# Nanobody mutations against a DUF3795 domain-containing protein

The site on this DUF3795 domain-containing protein poses a problem of mixed chemistry. Lysines and arginines, which call for polar partners, lie among tyrosines, valines and isoleucines, which offer surfaces for packing. A nanobody must accommodate both within one set of loops.

Target sequence: MNKKSPIKPILIAYCGMNCAICFGYLRKKNKCPGCRSRKNISKPNSCYKCKIVVCSKRNTNGYKFCFSCGRHCLRLKQLDKRYRTKYNMSMLENLADIKRLGIKKFVKNEIKRWTCKKCGGTICVHKKYCYSCGK

Starting nanobody (VHH): EVQLVESGGGLVQPGGSLRLSCAASGYTEDLTDEGWYRQAPGKGREFVAAILGNGYTVYADSVKGRFTISRDNSKNTVYLQMNSLRAEDTAVYYCAADDAENIDGRYWGQGTQVTVSS

Here is the predicted structure of the unmutated complex.
């Protein structure tokens, strides 16, 4: 009944990506469950060997986000550049916002930014339109 | 709130094996990465192994090849199989589970003692 946003803290990746606005998460078939999800319901997870997810420094220090490393690695900078130039979204800006505001406030702002004002669905970052109503 | 309960610790001879279990209960839907840490007397808590939400496993260099972490999501339980145990593995072992809701949302178990001694 209510159109509850799918954007939740668990869907915010180590790199700052909001997985809830990703085409892979929003599509109806072969859904990506998000980088942090423990659900084993999707196809083999190609992110299993993502260099950010498997980063030894982040994992052995228990860091929940890359901003805790103090310095951004080449892989993160390259990912950020691709998203800034192609999708008008920045992992580095997200990480800075999460660090400054905390995850709960960041998610609240992401819901405001990525919720379709017409139907209450979620805008897909890769398509730049709401996946529910096409606007 | 989440509660973590470890079991399976004990006294074992060098070269022996133990299997630790960590059962999670309560609101587990926001949990993601889980792991094991250990603390020997007079030392800080050190990383042992982690299993990420997506199933990827990470090990401290000192335990690679001897310890195996695994998770059974249907039981909300994480295991640490410890083989070829050495005296330097003696410590209190703590289970941890990360809460994606906020930066300081890591849960800890009470700890279970592992003693490797002749």
């Amino acid at each position: 009944m209510n159109k509850k946003s799918p954007i939740k803290p668990i869907l915010i990746a180590y790199c700052g990506m909001n997985c809830a606005i990703c085409f892979g998460y929003l599509r109806k078939k072969n859904k990506c469950p998000g980088c942090r999800s423990r659900k084993n319901i999707s196809k083999p997870n190609s992110c299993y060997k993502c260099k950010i997810v498997v980063c030894s420094k982040r994992n052995t220090n228990g860091y929940k986000f890359c901003f805790s490393c103090g310095r951004h690695c080449l892989r993160l900078k390259q990912l950020d550049k691709r998203y800034r130039t192609k999708y008008n979204m920045s992992m580095l800006e997200n990480l800075a916002d999460i660090k400054r505001l905390g995850i709960k406030k960041f998610v609240k702002n992401e819901i405001k930014r990525w919720t379709c004002k017409k139907c209450g669905g979620t805008i897909c970052v890769h398509k730049k339109y709401c996946y529910s109503c096409g606007k | 709130e989440v509660q973590l309960v470890e079991s399976g610790g004990g006294l074992v001879q060098p070269g022996g094996s133990l299997r630790l279990s960590c059962a999670a209960s309560g609101y587990t839907e926001d949990l993601t990465d889980e792991g094991w840490y250990r603390q020997a007397p007079g030392k800080g808590r050190e990383f042992v192994a982690a299993i990420l939400g997506n199933g990827y496993t990470v090990y401290a260099d000192s335990v690679k090849g001897r310890f195996t972490i695994s998770r059974d999501n249907s039981k909300n339980t994480v295991y640490l199989q410890m083989n070829s145990l050495r005296a330097e593995d003696t410590a209190v072992y703590y289970c941890a589970a990360d809460d994606a809701e906020n930066i300081d949302g890591r849960y800890w178990g009470q700890g279970t003692q592992v003693t490797v001694s002749s």

All structures and outcomes here are computational predictions, assessed where the two proteins meet, and none is a measurement. Numbering is sequential along each chain and follows no antibody scheme. Every mutation is in the binder, and each candidate is compared with the baseline, the best design so far.

## Asparagine 54 to arginine, alanine 100 to glutamate

This candidate ranks far worse than the baseline. Asn54 in CDR2 rests against target Tyr48, and Ala100 in CDR3 against target Ile10. Both mutations put larger, charged groups at packing contacts, which may be disruptive, but no reliable pose emerges to show which matters.

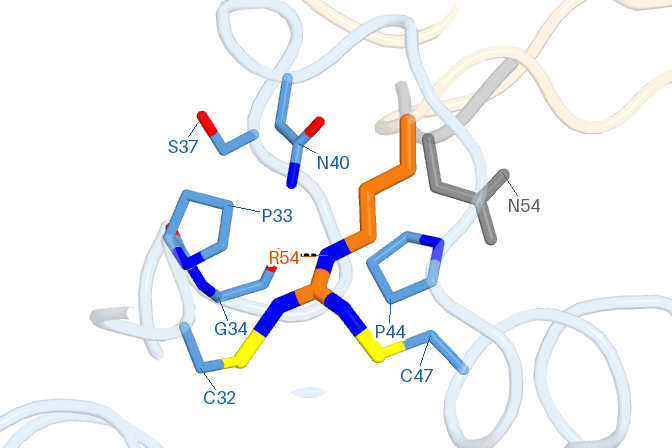
Asparagine 54 to arginine near target Ser37, Asn40 and Cys47, with the old side chain gray, the new one orange and target residues blue. Throughout, dashed lines are the polar contacts of just the one model drawn; a bond that most other predictions lack is treated as absent in the text.

## Aspartate 30 to valine, leucine 52 to methionine

Together these mutations rank worse, and the placement of the binder becomes uncertain. Asp30 in CDR1 only grazes target Ile10, while Leu52 in CDR2 lies against target Val53 and Asn59. Flexible methionine may fill that space less well than branched leucine, although losing a negative charge could also contribute.

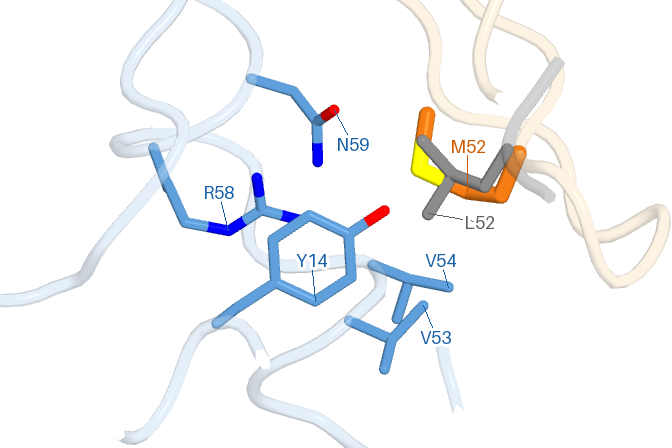
Leucine 52 to methionine beside target Val53, Val54 and Asn59.

## Threonine 28 to tryptophan, tyrosine 56 to leucine

The pair ranks far worse. Thr28 in CDR1 hardly reaches target Arg38, whereas Tyr56 in CDR2 sits against target Tyr48 and Val54. Leucine gives up a broad ring and tryptophan adds bulk at the edge, and either could explain why the complex is no longer modelled with confidence.

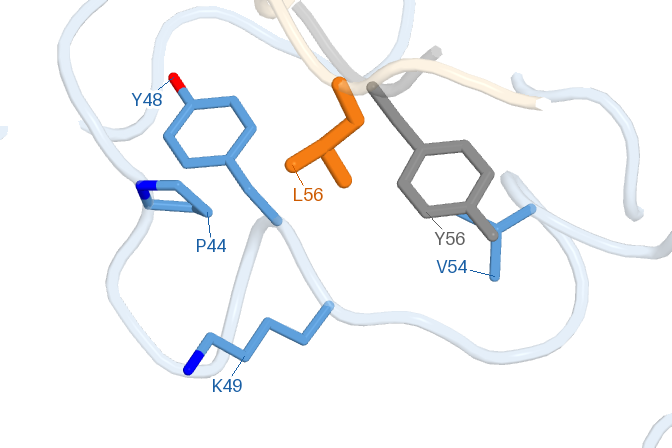
Tyrosine 56 to leucine near target Tyr48 and Val54.

## Tyrosine 56 to phenylalanine, asparagine 102 to leucine

With Phe56 and Leu102, the candidate ranks far worse and has no dependable pose. Phenylalanine keeps the ring that meets target Tyr48 and Val54. Asn102 in CDR3 hydrogen-bonds to target Lys64 through its backbone, which leucine also has. The baseline contacts therefore do not explain the result.

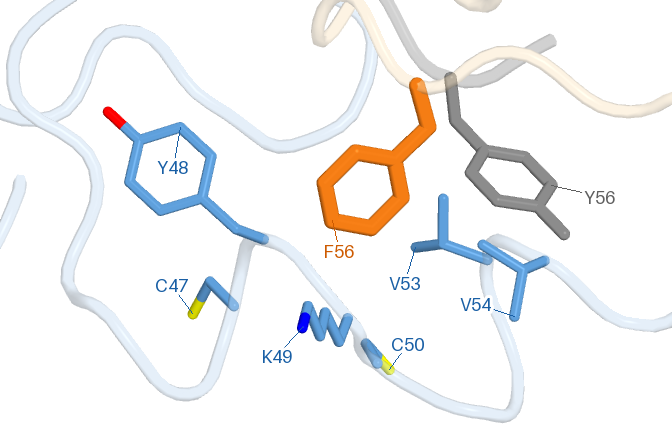
Tyrosine 56 to phenylalanine near target Tyr48, Val53 and Val54.

## Leucine 31 to phenylalanine, aspartate 33 to isoleucine

These CDR1 mutations rank far worse. Leu31 only brushes target Ile10 and Arg38, but Asp33 both touches and hydrogen-bonds to target Tyr14. Isoleucine cannot make that side-chain bond, a plausible cause, though no trustworthy pose is available and Phe31 may share responsibility.

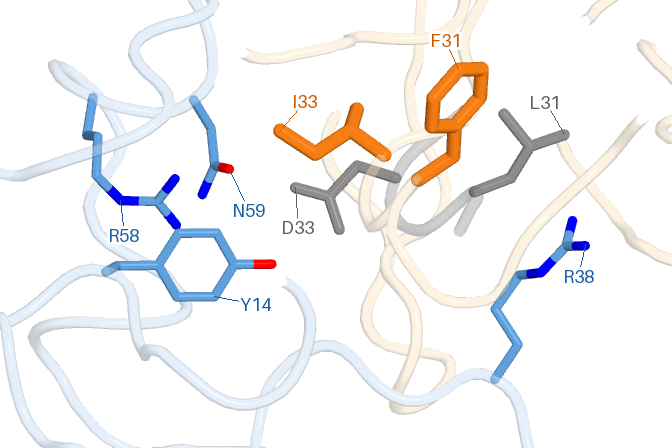
Leucine 31 to phenylalanine and aspartate 33 to isoleucine, overlaid on the baseline pose near target Tyr14 and Arg38.

## Aspartate 33 to asparagine, glycine 105 to tyrosine

A far worse ranking follows, without a well-defined complex. Asparagine resembles the aspartate that bonds to target Tyr14, but lacks its charge. Gly105 in CDR3 makes only marginal contact with target Lys64, and tyrosine adds a large ring there. This candidate cannot separate the two effects.

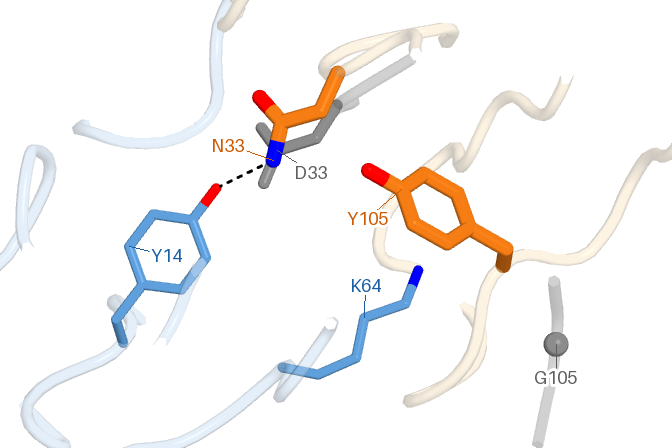
Aspartate 33 to asparagine and glycine 105 to tyrosine near target Tyr14 and Lys64.

## Threonine 32 to serine, glutamate 34 to serine

The two CDR1 serines rank better and enter the baseline. Like threonine, Ser32 lies against target Arg36 and hydrogen-bonds to its backbone. Ser34 replaces the glutamate's salt bridge to target Arg38 with a hydrogen bond, and the backbones of binder Leu31 and Ser32 gain bonds to that same arginine.

Smaller side chains probably let the loop settle closer around Arg38, outweighing the lost charge pair. The credit belongs to the mutations jointly.

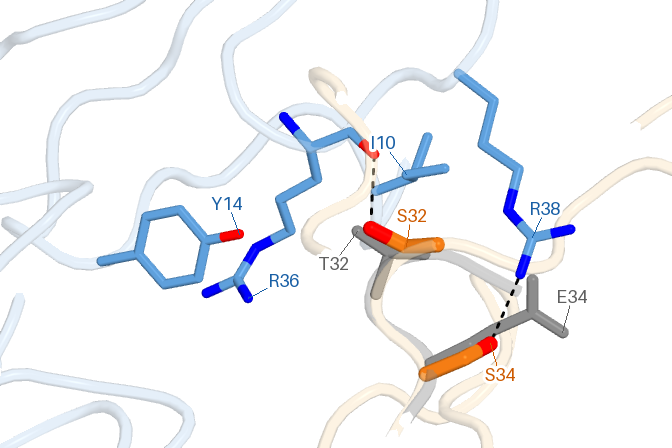
Threonine 32 to serine and glutamate 34 to serine beside target Arg36 and Arg38.

## Serine 34 to glycine, glycine 55 to valine

Against the new baseline, this combination ranks far worse. Gly34 lacks the hydroxyl that can bond to target Arg38. Gly55 in CDR2 scarcely contacts target Tyr48, but valine could restrict the loop's backbone. With the pose unresolved, both explanations remain open.

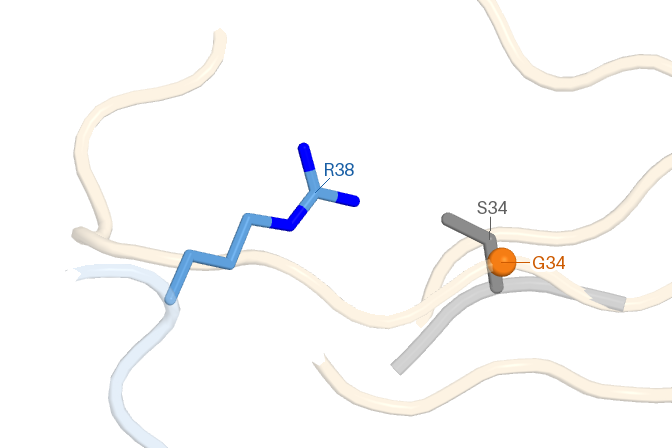
Serine 34 to glycine, superimposed on the baseline pose beside target Arg38.

## Glycine 105 to tyrosine

On its own, Tyr105 ranks better and is carried forward. In the current baseline, glycine offers only a backbone hydrogen bond to target Lys64. Tyrosine also hydrogen-bonds to Lys64 and packs against both it and target Gly62, as suits a flat ring beside a lysine's long hydrocarbon stem.

The wider interface adjusts too. Binder Asp30 and Asp33 gain salt bridges to target Lys8 and Lys64, respectively. Binder Ala100 trades target Ile10 for Arg36, and binder Ile103 leaves target Phe65. The result casts suspicion on Asn33 in the earlier pairing, although that baseline lacked the two serines.

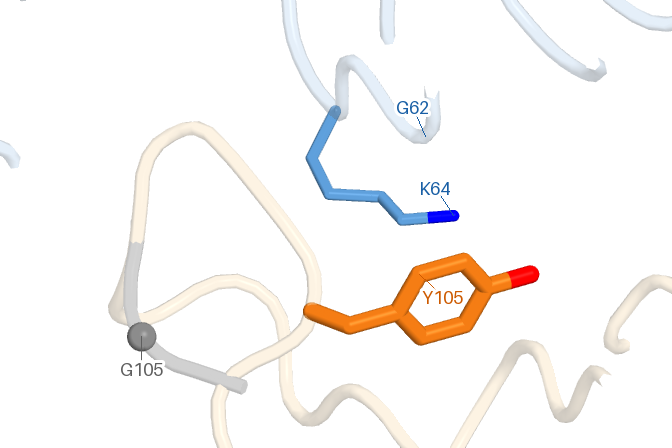
Glycine 105 to tyrosine beside target Gly62 and Lys64, with the old binder overlaid on the new pose.

## Serine 32 to threonine, serine 34 to glutamate

Restoring the original residues ranks far worse and leaves no convincing pose. The serines hold target Arg36 and Arg38 through hydrogen bonds, and the larger side chains may crowd that arrangement. Tyr105 evidently does not make the serine pair dispensable.

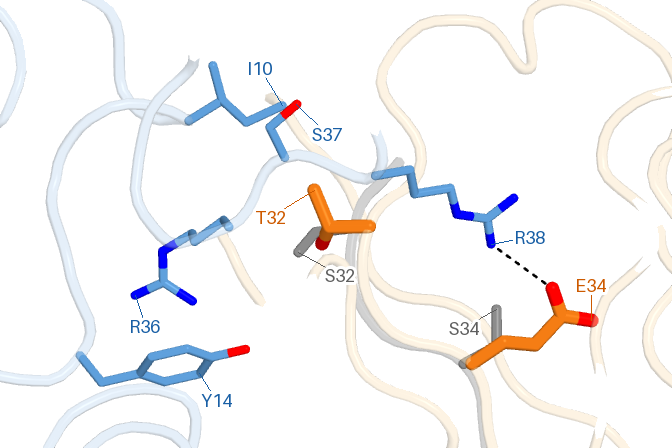
Serine 32 to threonine and serine 34 to glutamate near target Arg36, Ser37 and Arg38.

## Aspartate 33 to valine, glycine 55 to tyrosine

The candidate carrying Val33 and Tyr55 ranks far worse, with an uncertain binding mode. Asp33 now links target Tyr14 and Lys64, and valine can supply neither the hydrogen bond nor the salt bridge. A large ring replacing glycine near target Tyr48 may also disturb CDR2.

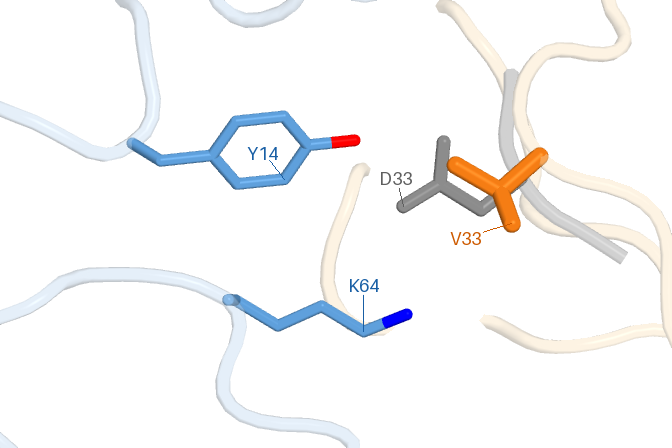
Aspartate 33 to valine near target Tyr14 and Lys64.

## Valine 58 to threonine

This single CDR2 mutation ranks far worse. Threonine has nearly the shape of valine and still rests on target Asn59. Elsewhere, binder Asn54 and Tyr56 both lose contact with target Tyr48, and Asn54 instead meets target Asn40, adding a backbone hydrogen bond. Exchanging a methyl for a hydroxyl seems to shift the loop, and the new bond apparently cannot compensate for the lost packing.

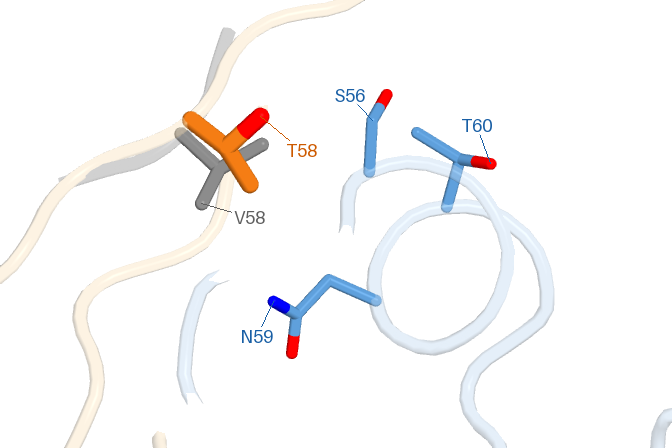
Valine 58 to threonine beside target Ser56, Asn59 and Thr60.

## Leucine 31 to tryptophan, asparagine 54 to glutamate

Trp31 with Glu54 ranks far worse, and the model cannot place the binder reliably. Leu31 bonds to target Arg38 through its backbone, which a bulky ring might displace. Glutamate, like arginine earlier, brings length and charge to the contact with target Tyr48. Neither replacement at position 54 is tested alone.

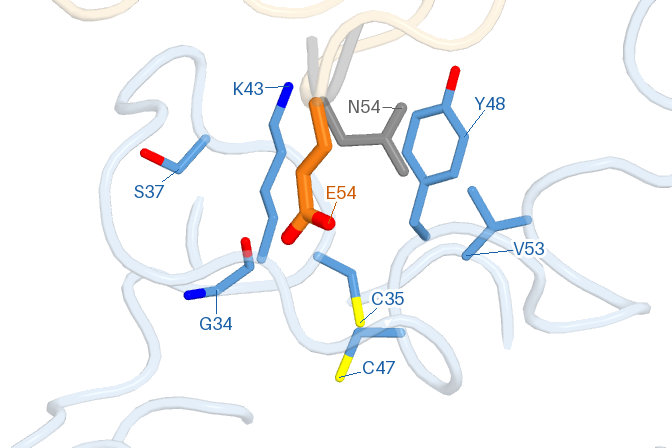
Asparagine 54 to glutamate, overlaid on the baseline pose near target Lys43, Cys47 and Tyr48.

## Aspartate 30 to tryptophan, tyrosine 56 to leucine

The ranking is far worse for this pair. Tryptophan cannot keep the salt bridge from Asp30 to target Lys8, and leucine removes the ring lying against target Tyr48 and Val54. No credible pose remains to distinguish these losses.

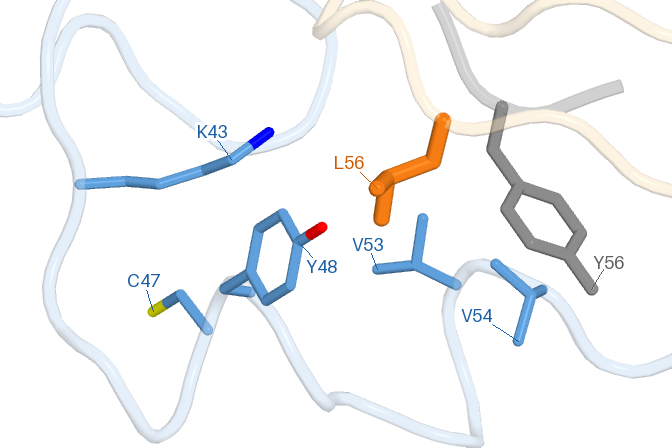
Tyrosine 56 to leucine near target Cys47, Tyr48 and Val54.

## Serine 34 to valine, aspartate 98 to serine

These mutations rank far worse and yield no settled complex. Valine cannot replace the hydrogen bond from Ser34 to target Arg38. In this baseline, Asp98 in CDR3 forms a salt bridge with target Arg36 and touches target Lys64, so neutral serine may suit its surroundings poorly.

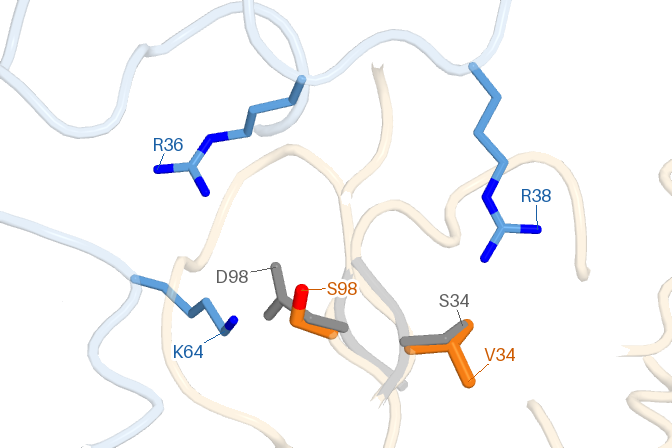
Serine 34 to valine and aspartate 98 to serine, placed on the baseline pose near target Arg36, Arg38 and Lys64.

## Tyrosine 56 to tryptophan, aspartate 98 to glycine

Combined, Trp56 and Gly98 rank far worse. Tryptophan remains aromatic but may fit differently against target Tyr48 and Val54. Glycine removes the carboxylate paired with target Arg36 and may loosen CDR3. The pose is too uncertain to support either account.

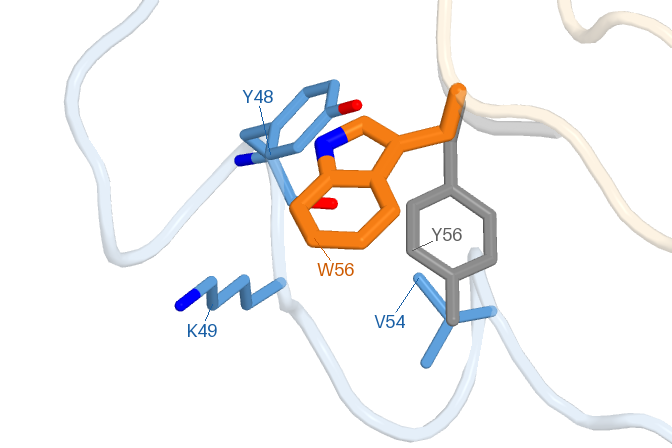
Tyrosine 56 to tryptophan near target Tyr48, Lys49 and Val54.

## Glutamate 101 to glycine, aspartate 104 to arginine

This CDR3 pair ranks better and joins the baseline. Glu101 packs against target Pro9 and forms a salt bridge with target Lys104, whereas glycine only skims target Pro9 and Ile103. Binder Asp104 has little contact with the target, but arginine reaches the backbone of target Asn61 with a hydrogen bond, and both bonds to and lies against target Tyr63.

The arginine's reach plausibly outweighs the lost salt bridge, though glycine's flexibility may also help.

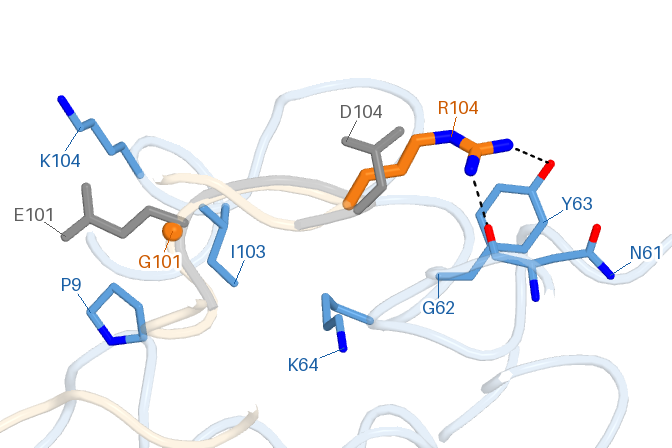
Glutamate 101 to glycine and aspartate 104 to arginine near target Pro9, Asn61, Tyr63 and Lys104.

## Arginine 104 to aspartate, tyrosine 105 to threonine

With Asp104 and Thr105, the candidate ranks worse. Aspartate loses the contacts with target Asn61 and Tyr63 and just grazes target Lys64. Threonine bonds to Lys64 through its backbone but lacks tyrosine's packing. The salt bridges from binder Asp30 and Asp33 disappear, as does the contact of binder Ala100 with target Pro9.

Some contacts return: binder Ala100 with target Ile10, binder Ile103 with target Phe65, and binder Arg106 with target Gly62. They appear insufficient to offset the losses.

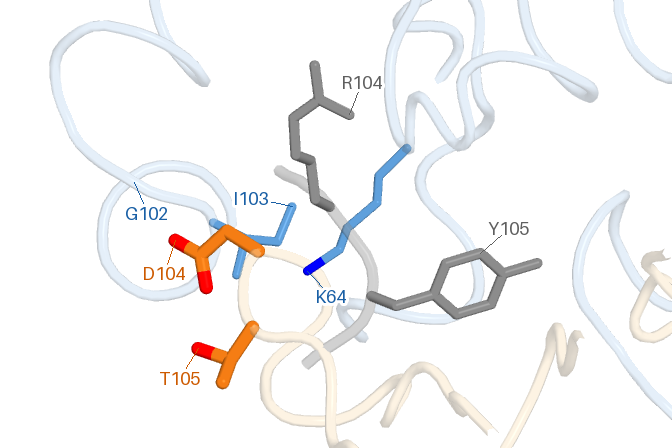
Arginine 104 to aspartate and tyrosine 105 to threonine near target Lys64, with the old binder overlaid on the new pose.

## The final design

The best design carries Ser32, Ser34, Gly101, Arg104 and Tyr105. It ranks far better than the starting nanobody, and its interface is predicted with confidence.

Final sequence: EVQLVESGGGLVQPGGSLRLSCAASGYTEDLSDSGWYRQAPGKGREFVAAILGNGYTVYADSVKGRFTISRDNSKNTVYLQMNSLRAEDTAVYYCAADDAGNIRYRYWGQGTQVTVSS

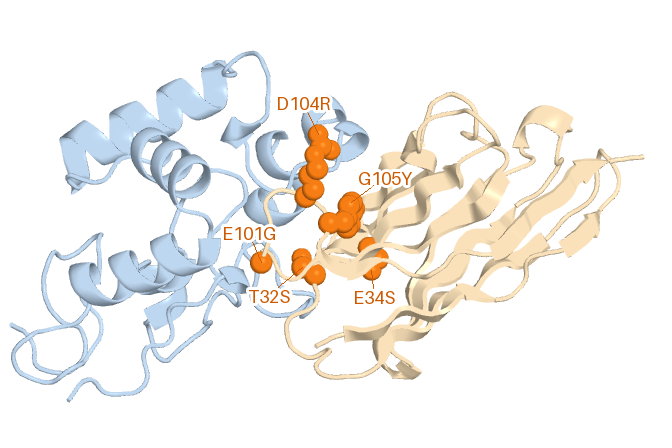
The whole final complex, with the target pale blue, the binder pale orange and side chains that differ from the start as orange spheres.

## What this target wants from a binder

In CDR1, the predictions favor small polar residues at positions 32 and 34, where serines and the neighboring backbone engage target Arg36 and Arg38. They also favor keeping Asp30 opposite target Lys8, and Asp33 between target Tyr14 and Lys64.

In CDR3, they favor tyrosine at 105 against target Gly62 and Lys64, the only gain traced to a single mutation. Arginine at 104, accompanied by Gly101, extends the interface to target Asn61 and Tyr63, while Asp98 stays beside target Lys64.

In CDR2, they favor the original residues: Leu52 and nonpolar Val58 against target Val53 and Asn59, neutral Asn54 against target Tyr48, and Tyr56 against target Val54.

The predictions disfavor threonine at 58 and the return of Thr32 with Glu34. Removing the aspartates at 30, 33 or 98, replacing Tyr56, charging position 54, and enlarging Leu31 or Gly55 also look unfavorable, though that evidence comes only from paired mutations. Despite the target's many positive charges, the modelled interface does not simply reward acidic residues: two salt bridges are given up in candidates that rank better, both of which gain hydrogen bonds elsewhere.